# Designing a minibinder against the KH domain protein YlqC

A phenylalanine ring stands out from a helix of YlqC, a KH domain RNA binding protein from Cyanophyceae. Around it lies the largely nonpolar surface addressed by this 93-residue minibinder.

Target sequence: MKSATPDYAGLIRFLVQPFLETPDALRVDCEVLANGSRIWIRMAFEGTDKGRVFGRGGRNVQAIRSAIEGVAASVGQTVSLDIYGSGQNRDNDEDRPPRTTRSSPRPDAPKRPTKN

Starting binder: SALELLKELKEYPKKKGIDSLEFNIVVLRGLLKRVKKAKSKKERSERIKEAAEILKEMLKGMKNPFETKELEKIVEEAFENPDELIKFFKKNQ

All structures here are computed, and every effect on binding is an estimate that no experiment has checked.

That phenylalanine is target F14. The binder's first helix covers F14, L11 and V71, while its second crosses L15, F19 and A67 and reaches P18. Replacements always refer to the binder. Each candidate is built on the best design so far, initially the starting binder, and compared with it.

## R34L

R34L is predicted to impair binding severely. Binder R34 rests against target P18, and with leucine there the complex has no reliable model. Leucine is nonpolar like proline, but may lack the reach of arginine's flexible chain.

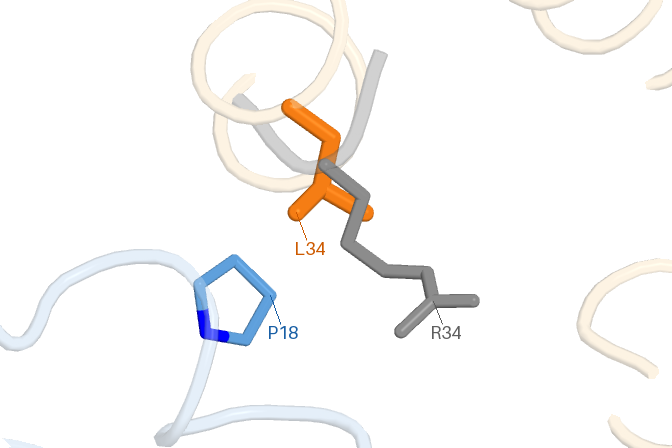
R34L near target P18, with the old side chain gray, the new one orange and target residues blue. Each close-up shows one of several predicted models, with close polar atoms joined by dashes; the text goes by what most predictions agree on, which may be fewer bonds.

## K15R and K37E

With K15R and K37E, predicted affinity falls sharply, and the binder's placement becomes uncertain. Binder K15 has no persistent target contact, whereas K37 hydrogen-bonds to the backbone of target P18 and L20. Glutamate cannot donate such bonds and could repel backbone oxygens, though its effect is not isolated.

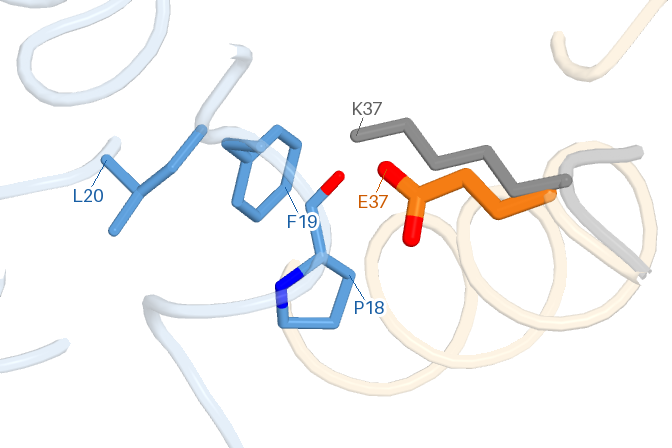
K37E by target P18, F19 and L20, with the variant laid onto the earlier pose.

## K33M and R34I

Pairing K33M with R34I brings a large drop in predicted affinity. Methionine keeps lysine's contacts with target P18 and F19, and isoleucine still meets P18. However, the binder shifts: its L5 and V27 gain target F14, while contacts with target L11, V71 and A63 are lost. Preserving local contacts evidently need not preserve distant ones.

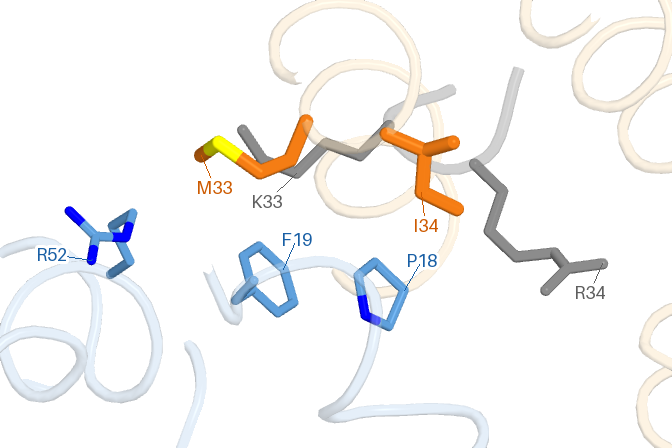
K33M and R34I with target P18, F19 and R52.

## G17E and V27F

G17E with V27F is predicted to impair binding greatly, and no dependable pose emerges. Originally, binder G17 grazes target S66 and V27 grazes target L15. Glutamate could restrict the glycine's loop, or phenylalanine could crowd the interface.

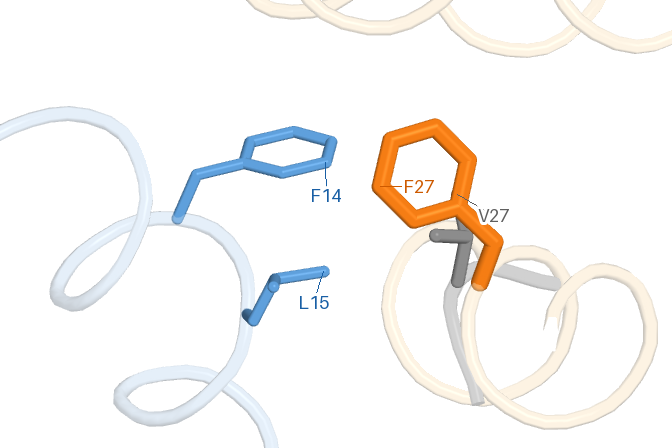
V27F beside target F14 and L15.

## A2Y and K33I

Predicted affinity falls steeply for A2Y plus K33I. Binder A2 lies against target F14, and K33 along P18 and F19, but the variant cannot be placed with confidence. Tyrosine adds considerable bulk and isoleucine shortens the reach, so either might disturb the fit.

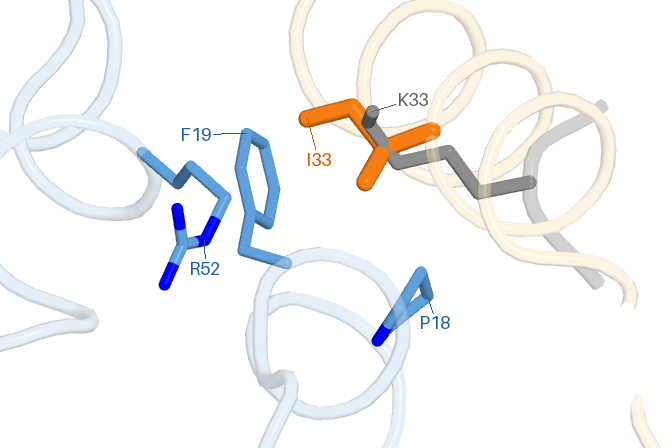
K33I near target P18, F19 and R52.

## A2M and Y12D

A2M and Y12D together are predicted to impair binding substantially. Methionine retains target F14, but aspartate only brushes S74, where tyrosine covered G70, A73 and S74. Binder V27 gains target F14, and binder F23 loses target A63. A negative charge may suit the small, uncharged residues around G70 poorly.

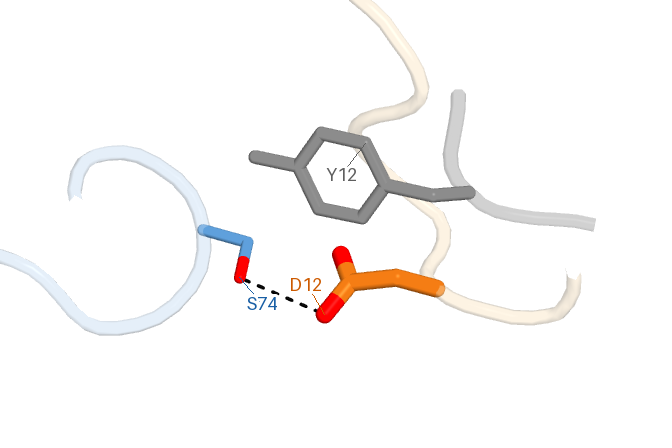
Y12D by target S74, with the old binder laid onto the new pose.

## E8Q and L9K

For E8Q with L9K, predicted affinity falls a long way and the binding geometry is unresolved. Binder E8 only skims target S74, while L9 sits against target V71. Putting a charge into that nonpolar contact is the likelier problem, although the pair is not separated.

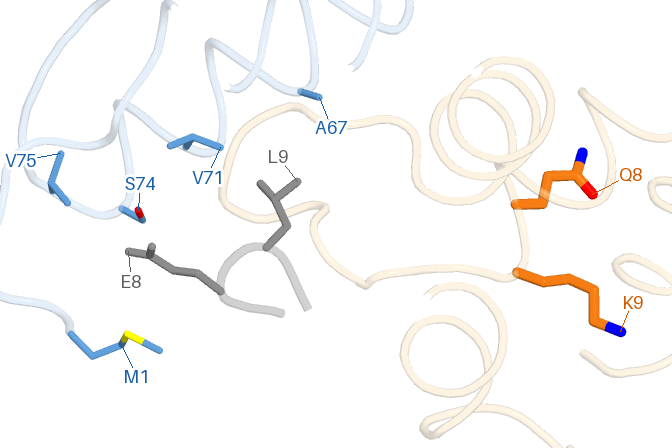
L9K and E8Q near target A67, V71, S74 and V75, with the variant laid onto the earlier pose.

## R29W

R29W is predicted to impair binding heavily. Binder R29 lies against target F19, and tryptophan yields no trustworthy arrangement. Aromatic rings often pair well, but a rigid indole may not fit where a flexible arginine does.

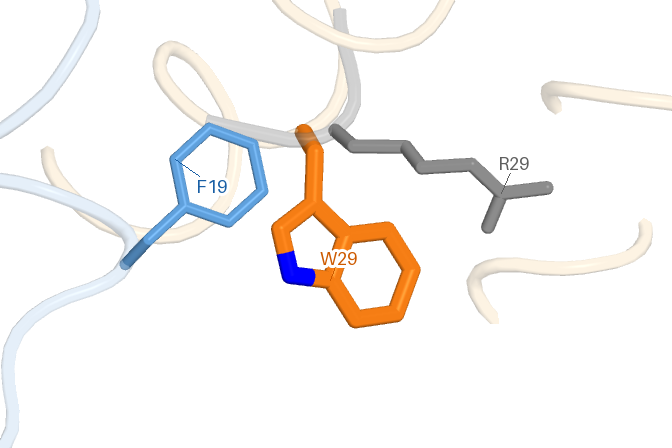
R29W next to target F19.

## K33V

Predicted affinity falls markedly with K33V alone. Lysine spans target P18 and F19, whereas valine reaches only P18 and the binder moves. This suggests that the length of lysine's hydrocarbon chain matters here.

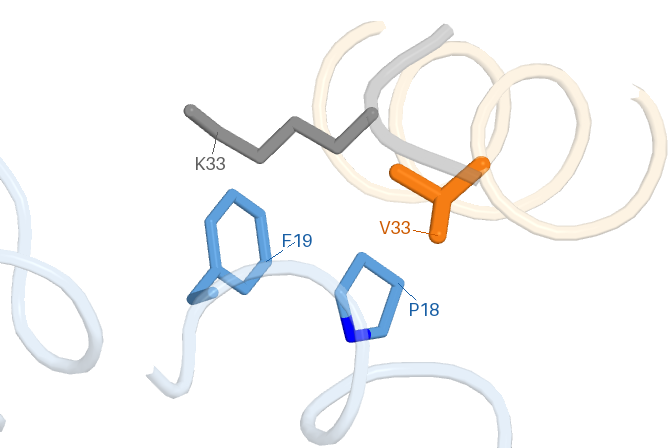
K33V with target P18 and F19.

## E22V

E22V causes a major loss of predicted affinity, leaving the pose in doubt. Binder E22 makes only glancing contact with target A63, which does not explain so large an effect. Valine's weaker preference for helices could contribute.

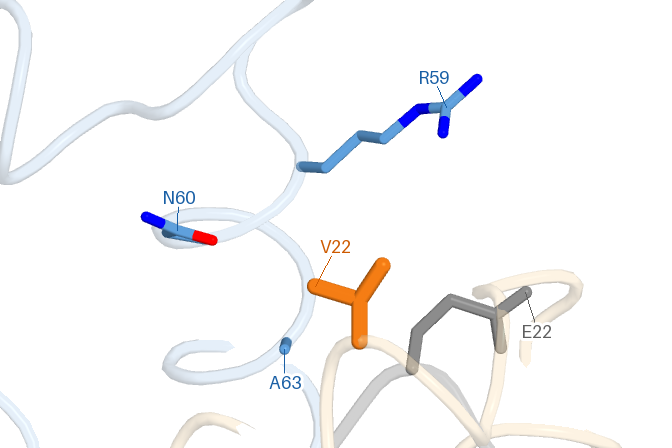
E22V near target R59, N60 and A63.

## E22Q and K33V

Combining E22Q and K33V is predicted to impair binding strongly. Glutamine settles against target A63, but valine again misses F19. Binder F23, V26 and R34 also lose target A63, F19 and P18, respectively. The glutamine contact does not rescue K33V.

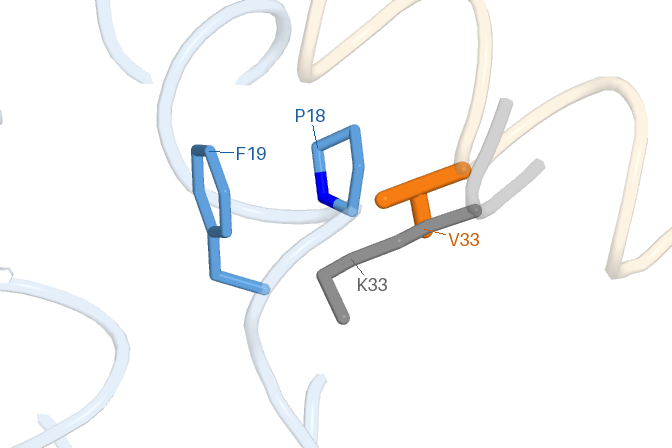
K33V beside target P18 and F19 in the candidate carrying E22Q.

## K33V and R34I

With K33V and R34I, predicted affinity is far lower and no convincing complex forms in the model. Both long binder side chains that meet target P18 become short and branched, plausibly leaving that end of the site poorly covered.

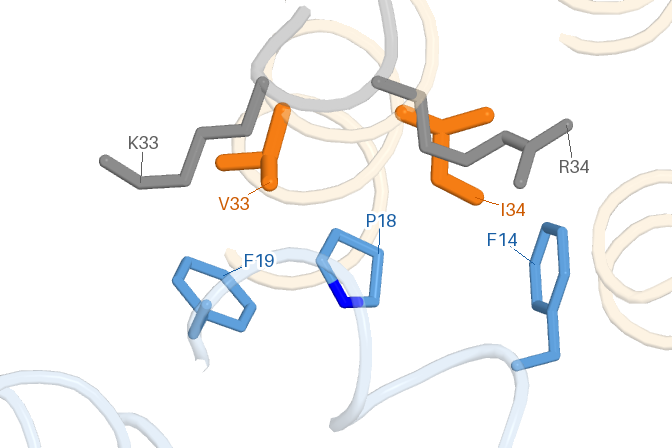
K33V and R34I near target F14, P18 and F19, with the variant laid onto the earlier pose.

## A2I and G17T

A2I plus G17T is predicted to impair binding badly, with no settled placement. Isoleucine enlarges the binder's small contact with target F14, and threonine stiffens the loop near target S66. Either could be responsible.

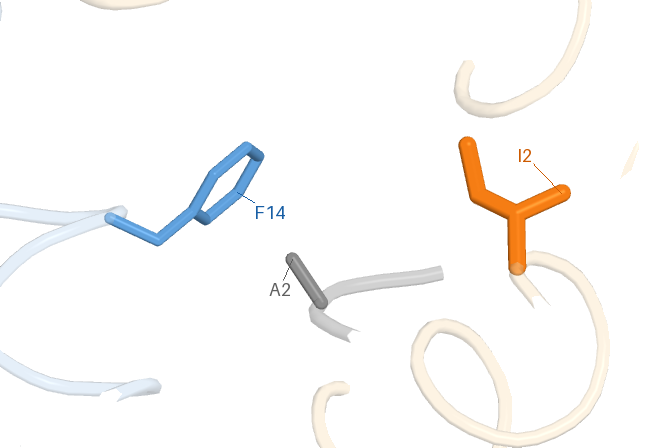
A2I by target F14, with the variant laid onto the earlier pose.

## L9Y and V26I

Predicted affinity falls with L9Y and V26I, though less drastically. Tyrosine only grazes target V71, which leucine contacts firmly. Isoleucine keeps target F19 and N60 but loses I64. Both side chains grow yet make poorer contact, suggesting that shape matters more than size.

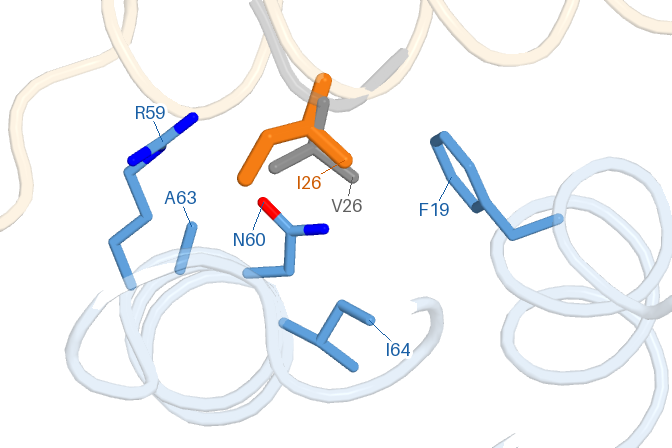
V26I among target F19, R59, N60, A63 and I64.

## L5E and Y12F

L5E with Y12F is predicted to impair binding profoundly, and the model cannot fix the binder's position. Phenylalanine keeps the ring that faces target G70, A73 and S74. Glutamate replaces a leucine against target L11 with a charge, making it the stronger suspect.

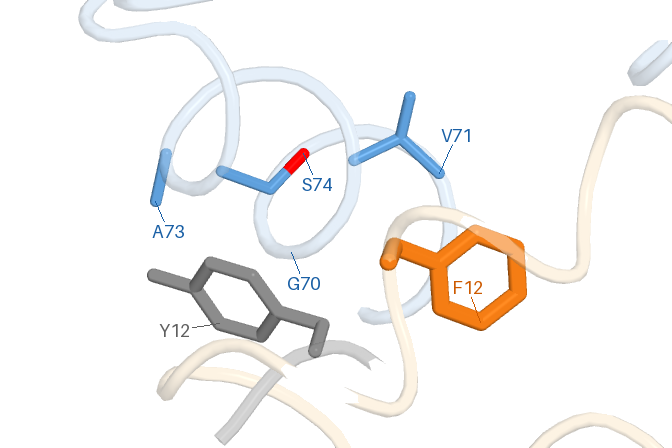
Y12F near target G70, V71, A73 and S74.

## E11K

E11K is predicted to improve binding. Neither glutamate nor lysine at this binder loop position holds a lasting target contact, so direct contacts do not explain the gain. The charge reversal might act on the loop's conformation or through longer-range electrostatics. E11K is carried forward in the best design so far.

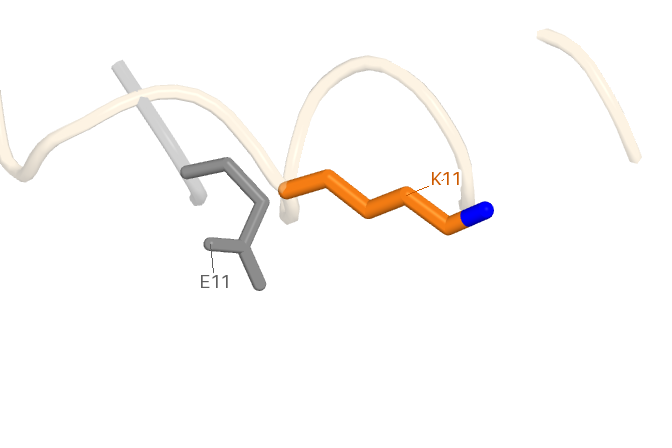
E11K, with no target residue close enough to be drawn.

## K33M and K37I

Adding K33M and K37I leaves predicted affinity essentially unchanged. Methionine keeps target F19 and trades P18 for R52, while isoleucine gives up the backbone hydrogen bonds and meets target E21. The binder shifts, its Y12, V26 and V27 gaining target P6, A63 and F14 as its L5, L9 and F23 lose L11, V71 and A63. Gains and losses may cancel, and the pair is not kept.

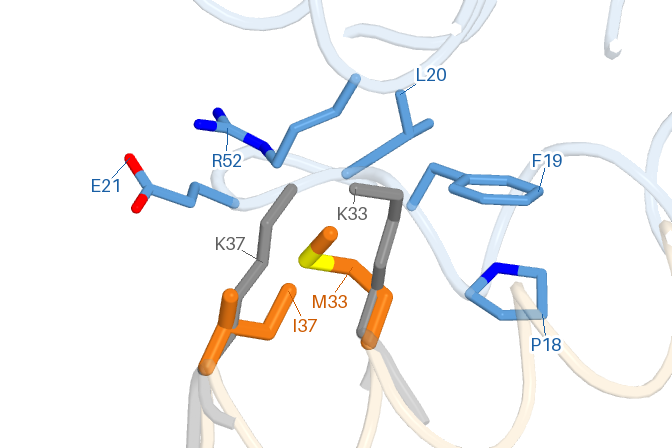
K37I and K33M near target P18, F19, L20, E21 and R52, with the old binder laid onto the new pose.

## R29Y

Predicted affinity falls when R29Y is added to the E11K design. Tyrosine still contacts target F19, so lost contact is not the explanation. As with tryptophan, a ring may be a poor substitute for arginine's flexibility or charge. R29 stays.

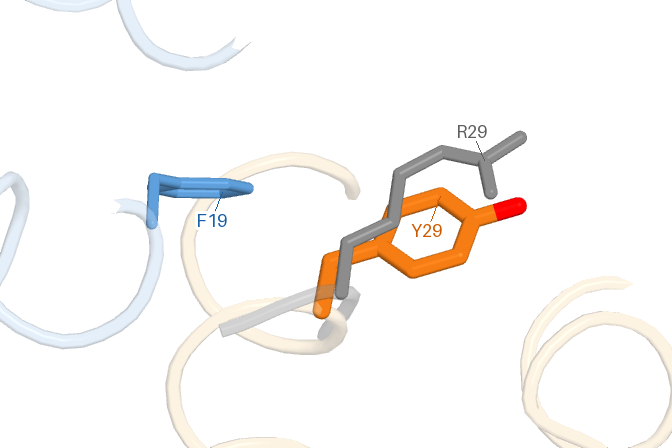
R29Y against target F19.

## L6Y and Y12N

With L6Y and Y12N, predicted affinity rises. In the E11K design, binder L6 touches target L11 and F14, and Y12 no longer has a stable target contact. The new tyrosine meets only F14, and asparagine lies against target G70.

The binder shifts so that its L5 and L9 gain target F14 and its E8 gains target L11. Binder L9, I18 and F23 lose target V71, G70 and A63, respectively. Fuller enclosure of F14 may outweigh those losses, but neither replacement can be credited alone. Both are kept.

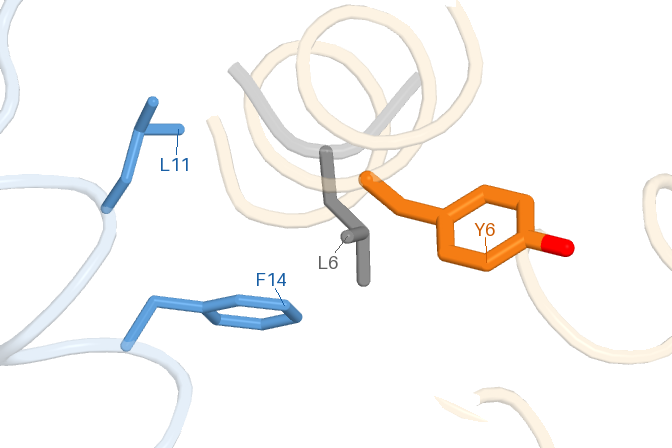
L6Y beside target L11 and F14.

## The resulting design

The best design overall carries L6Y, E11K and Y12N. Its interface is modelled with confidence, and its predicted binding is much better than the starting binder's.

Final binder: SALELYKELKKNPKKKGIDSLEFNIVVLRGLLKRVKKAKSKKERSERIKEAAEILKEMLKGMKNPFETKELEKIVEEAFENPDELIKFFKKNQ

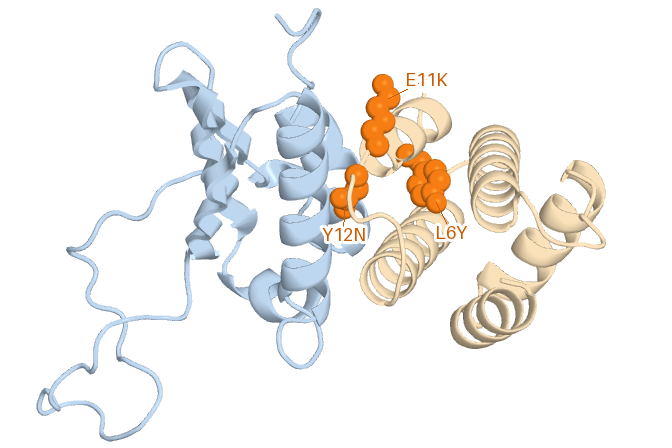
The final complex, with the target pale blue, the binder pale orange and side chains that differ from the start as orange spheres.

## What the predictions favor on YlqC

The predictions favor a nonpolar enclosure for target F14, supplied by binder L5, Y6, L9, V27 and, from the third helix, I54. Binder L5, E8 and L9 cover target L11, while L9 and F23 meet target L15 and F23 also reaches A67. A compact valine at binder position 26 suits target F19 and N60.

Around target P18 and F19, long, flexible side chains are favored: binder R29, K33 and R34. Binder K37 adds backbone hydrogen bonds, although a candidate with M33 and I37 does about as well in a different pose. In the binder's loop, lysine is preferred to glutamate at 11, and a small neutral asparagine at 12 works alongside Y6.

The clearest things to avoid are rings at binder position 29, valine at 22 or 33, and leucine at 34. Charges at 5 or 9, larger residues at 2 and replacing G17 also look unfavorable, though that evidence comes only from paired replacements.